A nanobody against a Kosmotogaceae HipA-domain protein

The starting design is a 123-residue nanobody that lays its CDR2 and CDR3 loops across several strands and an adjoining helix of its target, a HipA N-terminal subdomain 1 domain-containing protein from Kosmotogaceae. None of these binders was made or assayed; structures and outcomes alike are computed.

Target: MRKAVLYYRAEPDRKIPIGFLVFDGKHYSFEYDETALKNSETSSLIDILPFSRQTVTYSNKLFPFFSRRLPDKKRRDYHTILDRFGIRNNAELELLFVNNGRLPTDNFEITEIR

Starting design: QVQLVESGGGLVQAGGSLRLSCTASGRTDSLASMAWFRQAPGKERDRVSAINLLTGTTWYHDSVKGRFTISRDNAKNTVYLQMNSLKPEDTAVYYCAAKTSFLGDKPEDYQYWGQGTQVTVSS

Folding the sequences together gives this model.
Amino acid sequence: MRKAVLYYRAEPDRKIPIGFLVFDGKHYSFEYDETALKNSETSSLIDILPFSRQTVTYSNKLFPFFSRRLPDKKRRDYHTILDRFGIRNNAELELLFVNNGRLPTDNFEITEIR
Amino acid sequence: QVQLVESGGGLVQAGGSLRLSCTASGRTDSLASMAWFRQAPGKERDRVSAINLLTGTTWYHDSVKGRFTISRDNAKNTVYLQMNSLKPEDTAVYYCAAKTSFLGDKPEDYQYWGQGTQVTVSS
Repeated sequence: MRKAVLYYRAEPDRKIPIGFLVFDGKHYSFEYDETALKNSETSSLIDILPFSRQTVTYSNKLFPFFSRRLPDKKRRDYHTILDRFGIRNNAELELLFVNNGRLPTDNFEITEIR
Repeated sequence: QVQLVESGGGLVQAGGSLRLSCTASGRTDSLASMAWFRQAPGKERDRVSAINLLTGTTWYHDSVKGRFTISRDNAKNTVYLQMNSLKPEDTAVYYCAAKTSFLGDKPEDYQYWGQGTQVTVSS
């Protein structure tokens, strides 16, 4: 079972838990952090996210919110990228965790819990 | 299957302190959150405190904020409830509970329960 926390980087030294991504070997699931739902700072961030506030969101595939952070699979060098990072299995999750899923366009990051 | 075992209950004078322990065993890697509930005679089972097992984030019922502290020992699969400044109204059976989802604050959201430990606070 692979588990990760979605954080929002409110400040360089402060990140706030938003929710939890879990992969059980077959399905992905996402749930919001209870405190983040009640906190006025993070509640407005959650309004634009595509996950249920009340229940677990399930998918057979990595959710688009996370998968858009990955290199495009159609790139000619995609398999070279995998080889460079030593990725052999679960390529999407491994790629997601290489740079904590960061994008220059937002302040989200993803940290795997081992 | 997960088993929860509580310990640390007892009789204490008002103003005193107790520390409850709850040890989880079995398939604990599926657990997302653990909590302490309490139930006084004739009352509903209410959530007292909770802890997120991934982040360590804690929650407290308003009636215990500043007096109770929930914590965990990752190496021992154990969650603690330090109860300070105890009042007679804290008298109840305290239950350790665990669930595999992160949301939910009602007893029916919790899949695993301990047998309970009595806490009695006398004046």

Numbering is sequential along each chain and follows no antibody scheme. In CDR2, Asn52, Leu54 and Thr55 cover a mostly nonpolar patch formed by the target's Lys3, Val5, Pro17, Phe20 and Ile113. In CDR3, Phe102 lies against target Phe20 and Glu31, Leu103 meets Glu34 and Leu37, and both make backbone hydrogen bonds to Glu31. Asp29 of CDR1 has a backbone hydrogen bond to target Lys3. Framework Arg47 forms a salt bridge with target Glu34, which also has the binder's like-charged Asp105 nearby.

The first variant is Thr55→Leu in CDR2, and it brings a large predicted gain. Leucine touches the same target residues as threonine, Val5, Pro17 and Phe20, but a larger, wholly nonpolar side chain probably covers them better. Although the Arg47 salt bridge and the contact of Asn52 with target Phe20 disappear, this becomes the incumbent, the design on which further mutations are made.

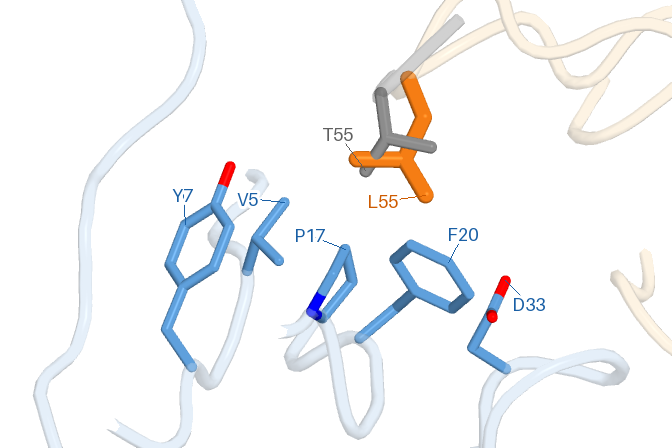
Thr55→Leu beside target Val5, Pro17 and Phe20, with the old side chain gray, the new one orange and target residues blue. Here and below, any dashes link polar atoms that lie close in one sampled model; the description keeps to bonds found in a majority of the models.

Phe102→Met, in CDR3, is predicted to destabilize the complex severely. Methionine keeps the contacts with target Phe20 and Glu31, and binder Ser101 gains a hydrogen bond to Glu31. However, Leu54 comes away from target Lys3, and Leu103 from Glu34 and Leu37. The rigid ring may help seat the loops in a way a flexible chain cannot.

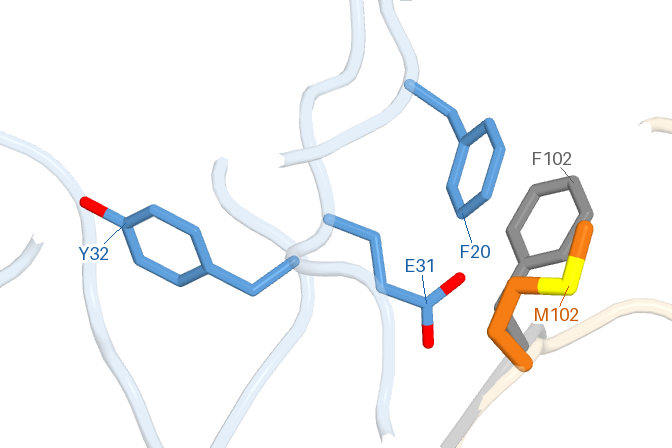
Phe102→Met with target Phe20, Glu31 and Tyr32.

With Ser101→Arg next door, the modelled interface improves. Serine only grazes target Glu31 and Val56, whereas arginine rests against Val56, presumably using the hydrocarbon part of its side chain. The mutation joins the incumbent.

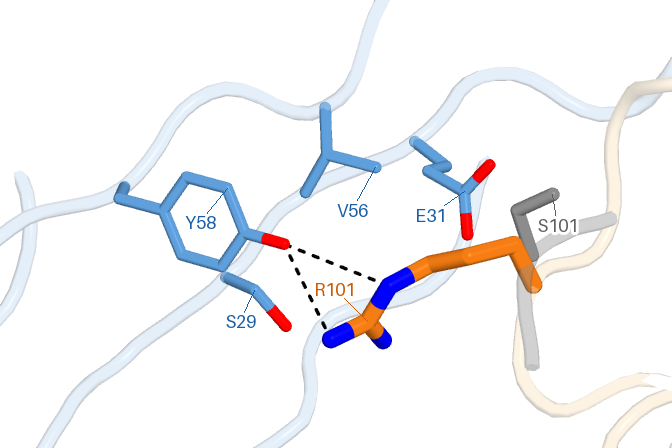
Ser101→Arg near target Glu31, Val56 and Tyr58.

The next variant combines Thr57→Arg with Arg101→Leu and is superior by the score. Thr57 in CDR2 has no persistent partner, but arginine reaches a salt bridge with target Asp33 and lies along Thr35, hydrogen bonding to it. Leu101 keeps the contact with target Val56 and adds Glu31. Either mutation could contribute, and both are carried forward.

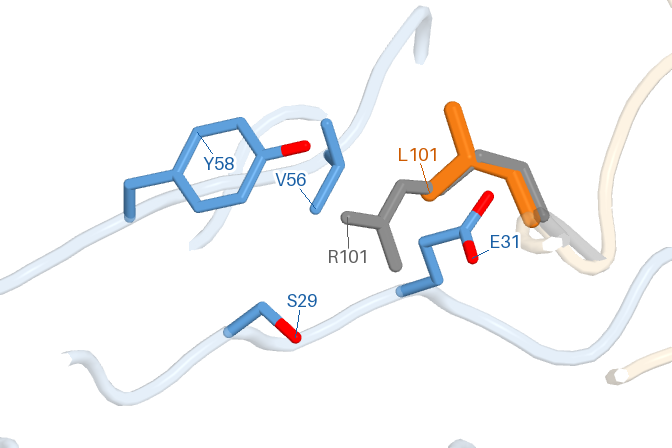
Arg101→Leu among target Ser29, Glu31, Val56 and Tyr58.

Leu54→Phe together with Leu55→Asp gives a large predicted loss. Phenylalanine retains leucine's contacts with target Lys3, Phe20 and Ile113 and adds Val5 and Val22. Aspartate gives up the nonpolar patch and puts a negative charge near target Asp33. Some contacts form elsewhere, while Arg57 loses its hydrogen bond to target Thr35. I suspect the aspartate, though the pair does not isolate it.

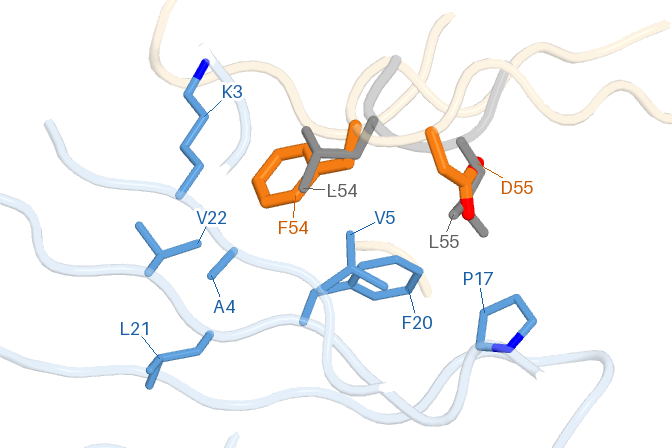
Leu54→Phe and Leu55→Asp with target Lys3, Val5, Pro17, Phe20 and Val22.

Arg57→His is predicted to be harmful. The salt bridge to target Asp33 and the interactions with Thr35 all go, leaving a glancing touch on Pro17. Histidine is shorter and mostly neutral, so it likely lacks both the reach and the charge for this site.

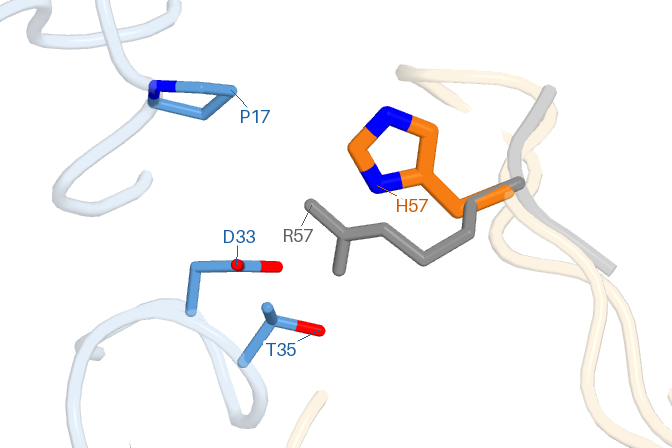
Arg57→His beside target Pro17, Asp33 and Thr35.

Arg57→Ile is inferior to the incumbent by the score. Isoleucine merely brushes target Pro17, Asp33 and Thr35, and has no polar group to replace arginine's bonds. The Arg47 salt bridge to target Glu34 returns and Leu103 picks up the target's Thr55, apparently without making up the difference. Arg57 stays.

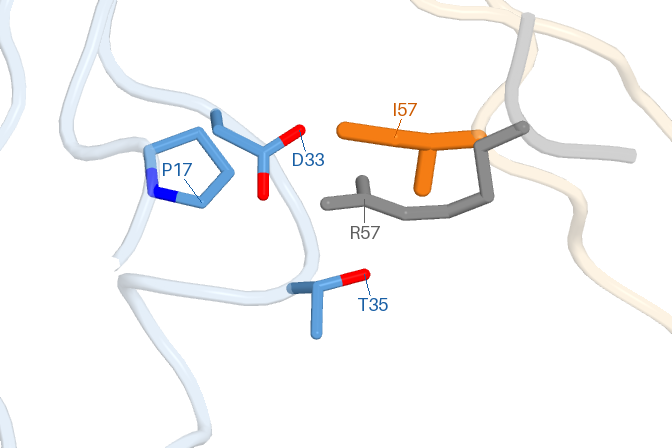
Arg57→Ile beside target Pro17, Asp33 and Thr35.

With Asn52→Trp in CDR2, the modelled interface deteriorates sharply. Asparagine by now scarcely reaches target Phe20, and the tryptophan variant cannot be placed reliably on the target. The indole may be too bulky, but there are no trustworthy contacts to confirm that.

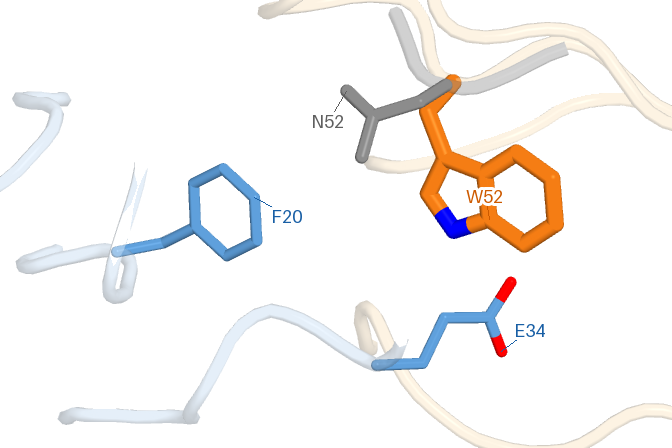
Asn52→Trp laid onto the earlier design's pose, with target Phe20 and Glu34.

Pairing Ser30→Gln in CDR1 with Leu103→Lys produces a predicted loss. Glutamine makes fuller contact with target Met1 than serine does. Lysine preserves the backbone bond to target Glu31 and the contact with Glu34, and adds a hydrogen bond to the backbone of Gln54. Binder Leu101 does slip off Glu31, but on balance the contacts do not explain the result.

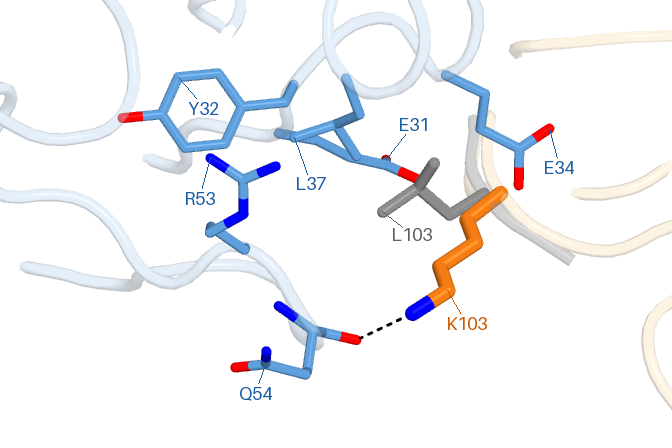
Leu103→Lys with target Glu31, Glu34, Leu37 and Gln54.

Leu55→Lys is predicted to destabilize the complex greatly. Where leucine sits on target Val5, Pro17 and Phe20, lysine leaves the nanobody without a dependable binding position. Taken with the aspartate variant, this suggests that the patch tolerates neither charge, probably because a charged group must shed water to lie there.

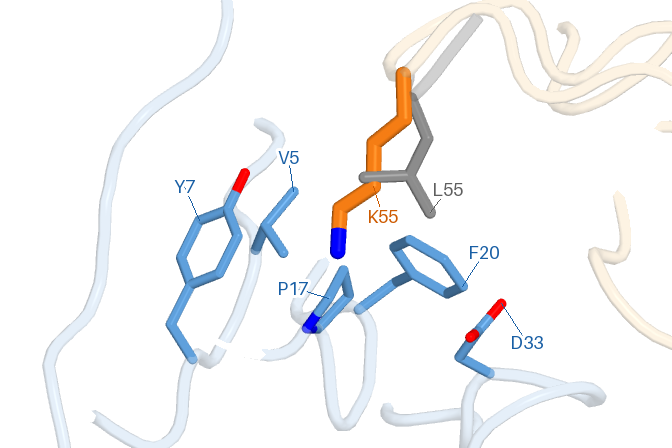
Leu55→Lys overlaid on the earlier design's pose, near target Val5, Pro17 and Phe20.

A variant carrying Arg57→Leu and Leu103→Ile is far inferior by the score. Leu57 exchanges the bonds to target Asp33 and Thr35 for contact with Pro17. Ile103 holds the backbone bond to target Glu31 but shifts from Glu34 to Leu37, Gln54 and Thr55. The Arg47 salt bridge reappears, while Asp29 loses its bond to target Lys3. The cost cannot be divided between the mutations.

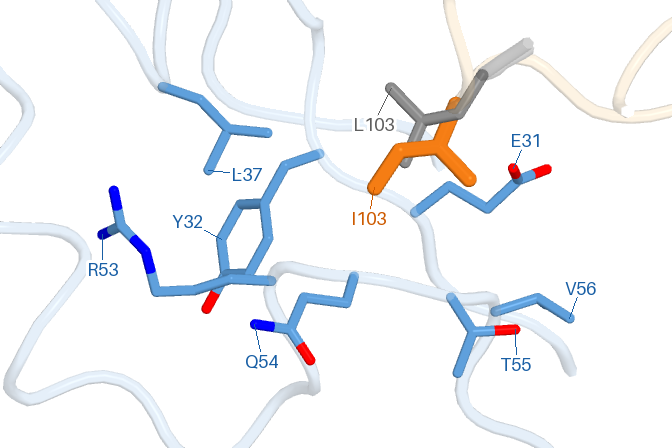
Leu103→Ile among target Glu31, Leu37, Gln54 and Thr55.

Leu54→Met is predicted to be harmless, leaving things about level. Methionine reproduces leucine's contacts with target Lys3, Phe20 and Ile113 and adds Ala4. A nonpolar chain of similar size seems to serve equally well, and the incumbent keeps its leucine.

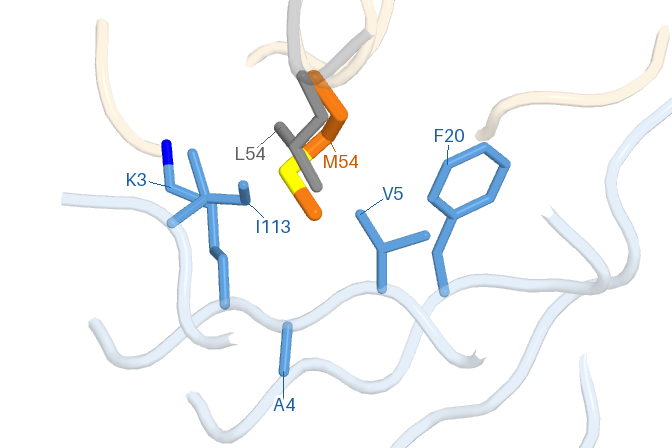
Leu54→Met with target Lys3, Ala4, Phe20 and Ile113.

For Phe102→Lys, the predicted loss is large. The incumbent's ring lies against target Phe20 and Glu31, while the lysine variant yields no credible arrangement of the complex. Since uncharged methionine also fares badly here, the missing ring may matter apart from the added charge.

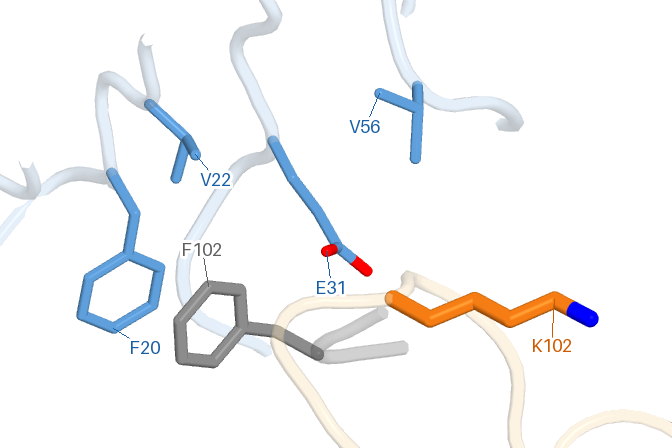
Phe102→Lys near target Phe20, Val22, Glu31 and Val56.

Leu103→Val makes the modelled interface deteriorate markedly. The backbone bond to target Glu31 survives, but the contact with Glu34 does not. Valine is shorter and, like isoleucine, branches next to the backbone, so reach and shape may both count.

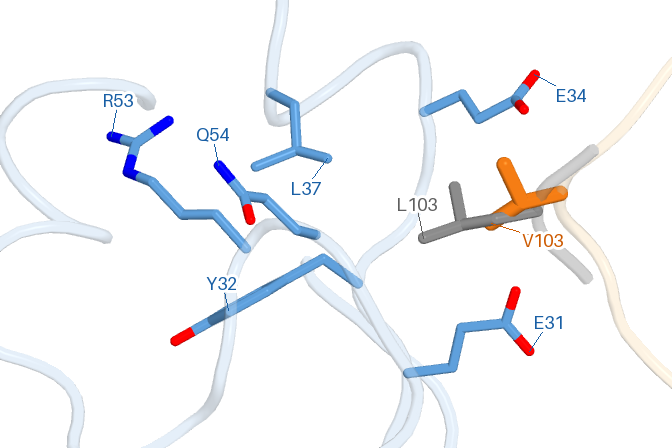
Leu103→Val with target Glu31, Glu34 and Leu37.

Asp29→Phe, in CDR1, is predicted to be harmful. The backbone bond to target Lys3 remains, the ring settles against Met1 and Lys3, and binder Leu31 gains its own backbone bond to Lys3. Nothing in these contacts accounts for the loss.

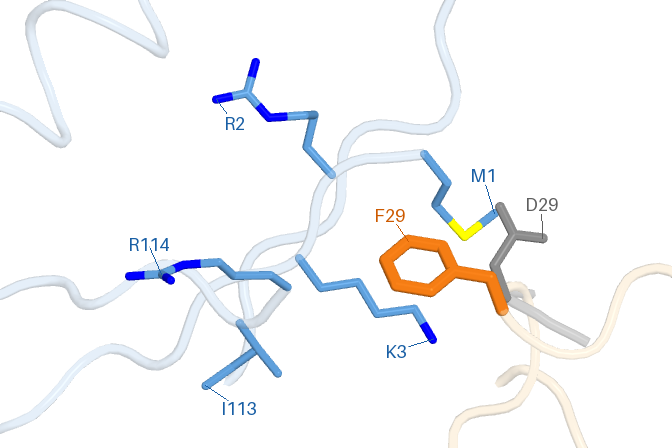
Asp29→Phe beside target Met1, Arg2 and Lys3.

Leu54→Arg is predicted to destabilize the complex strongly. Leucine nestles among target Lys3, Phe20 and Ile113, but with arginine the nanobody's placement becomes uncertain. A plausible reason is that a positive charge suits neither the nonpolar neighbours nor the lysine.

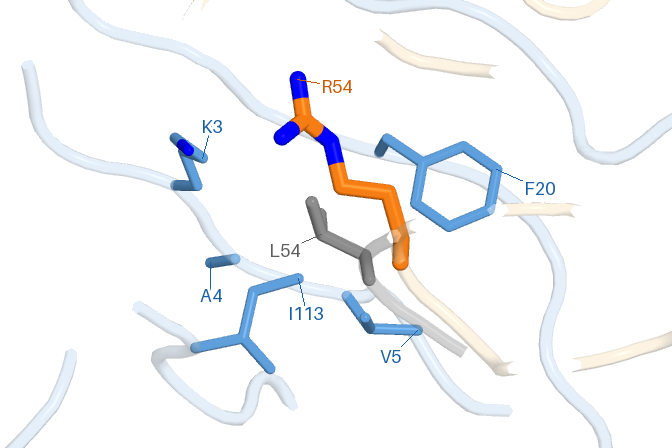
Leu54→Arg with target Lys3, Val5, Phe20 and Ile113.

The best design overall carries Thr55→Leu, Thr57→Arg and Ser101→Leu. It is far superior to the start by the score, and its interface is modelled with confidence.

Final design: QVQLVESGGGLVQAGGSLRLSCTASGRTDSLASMAWFRQAPGKERDRVSAINLLLGRTWYHDSVKGRFTISRDNAKNTVYLQMNSLKPEDTAVYYCAAKTLFLGDKPEDYQYWGQGTQVTVSS

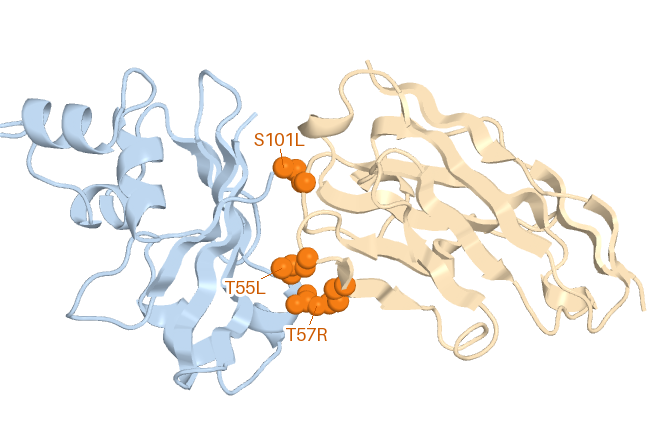
The whole final complex, with the target pale blue, the binder pale orange and the side chains that differ from the start as orange spheres.

Against this target, the predictions favor nonpolar side chains around its Phe20. That means leucine at binder position 55, the clearest gain from a single mutation, leucine or methionine at 54, and the phenylalanine ring at 102. Beside that patch they favor arginine at 57, which reaches target Asp33 and Thr35. In CDR3 they prefer a side chain at 101 long enough to meet target Val56, and leucine at 103 against Glu34. Backbone hydrogen bonds from positions 102 and 103 to target Glu31, and from Asp29 to target Lys3, complete the interface.

The predictions argue against charge at binder positions 54, 55 and 102, methionine at 102, tryptophan at 52, phenylalanine at 29, valine at 103, and histidine or an aliphatic residue in place of Arg57. Added contacts alone are a poor guide, since several variants gain them and still show a predicted loss.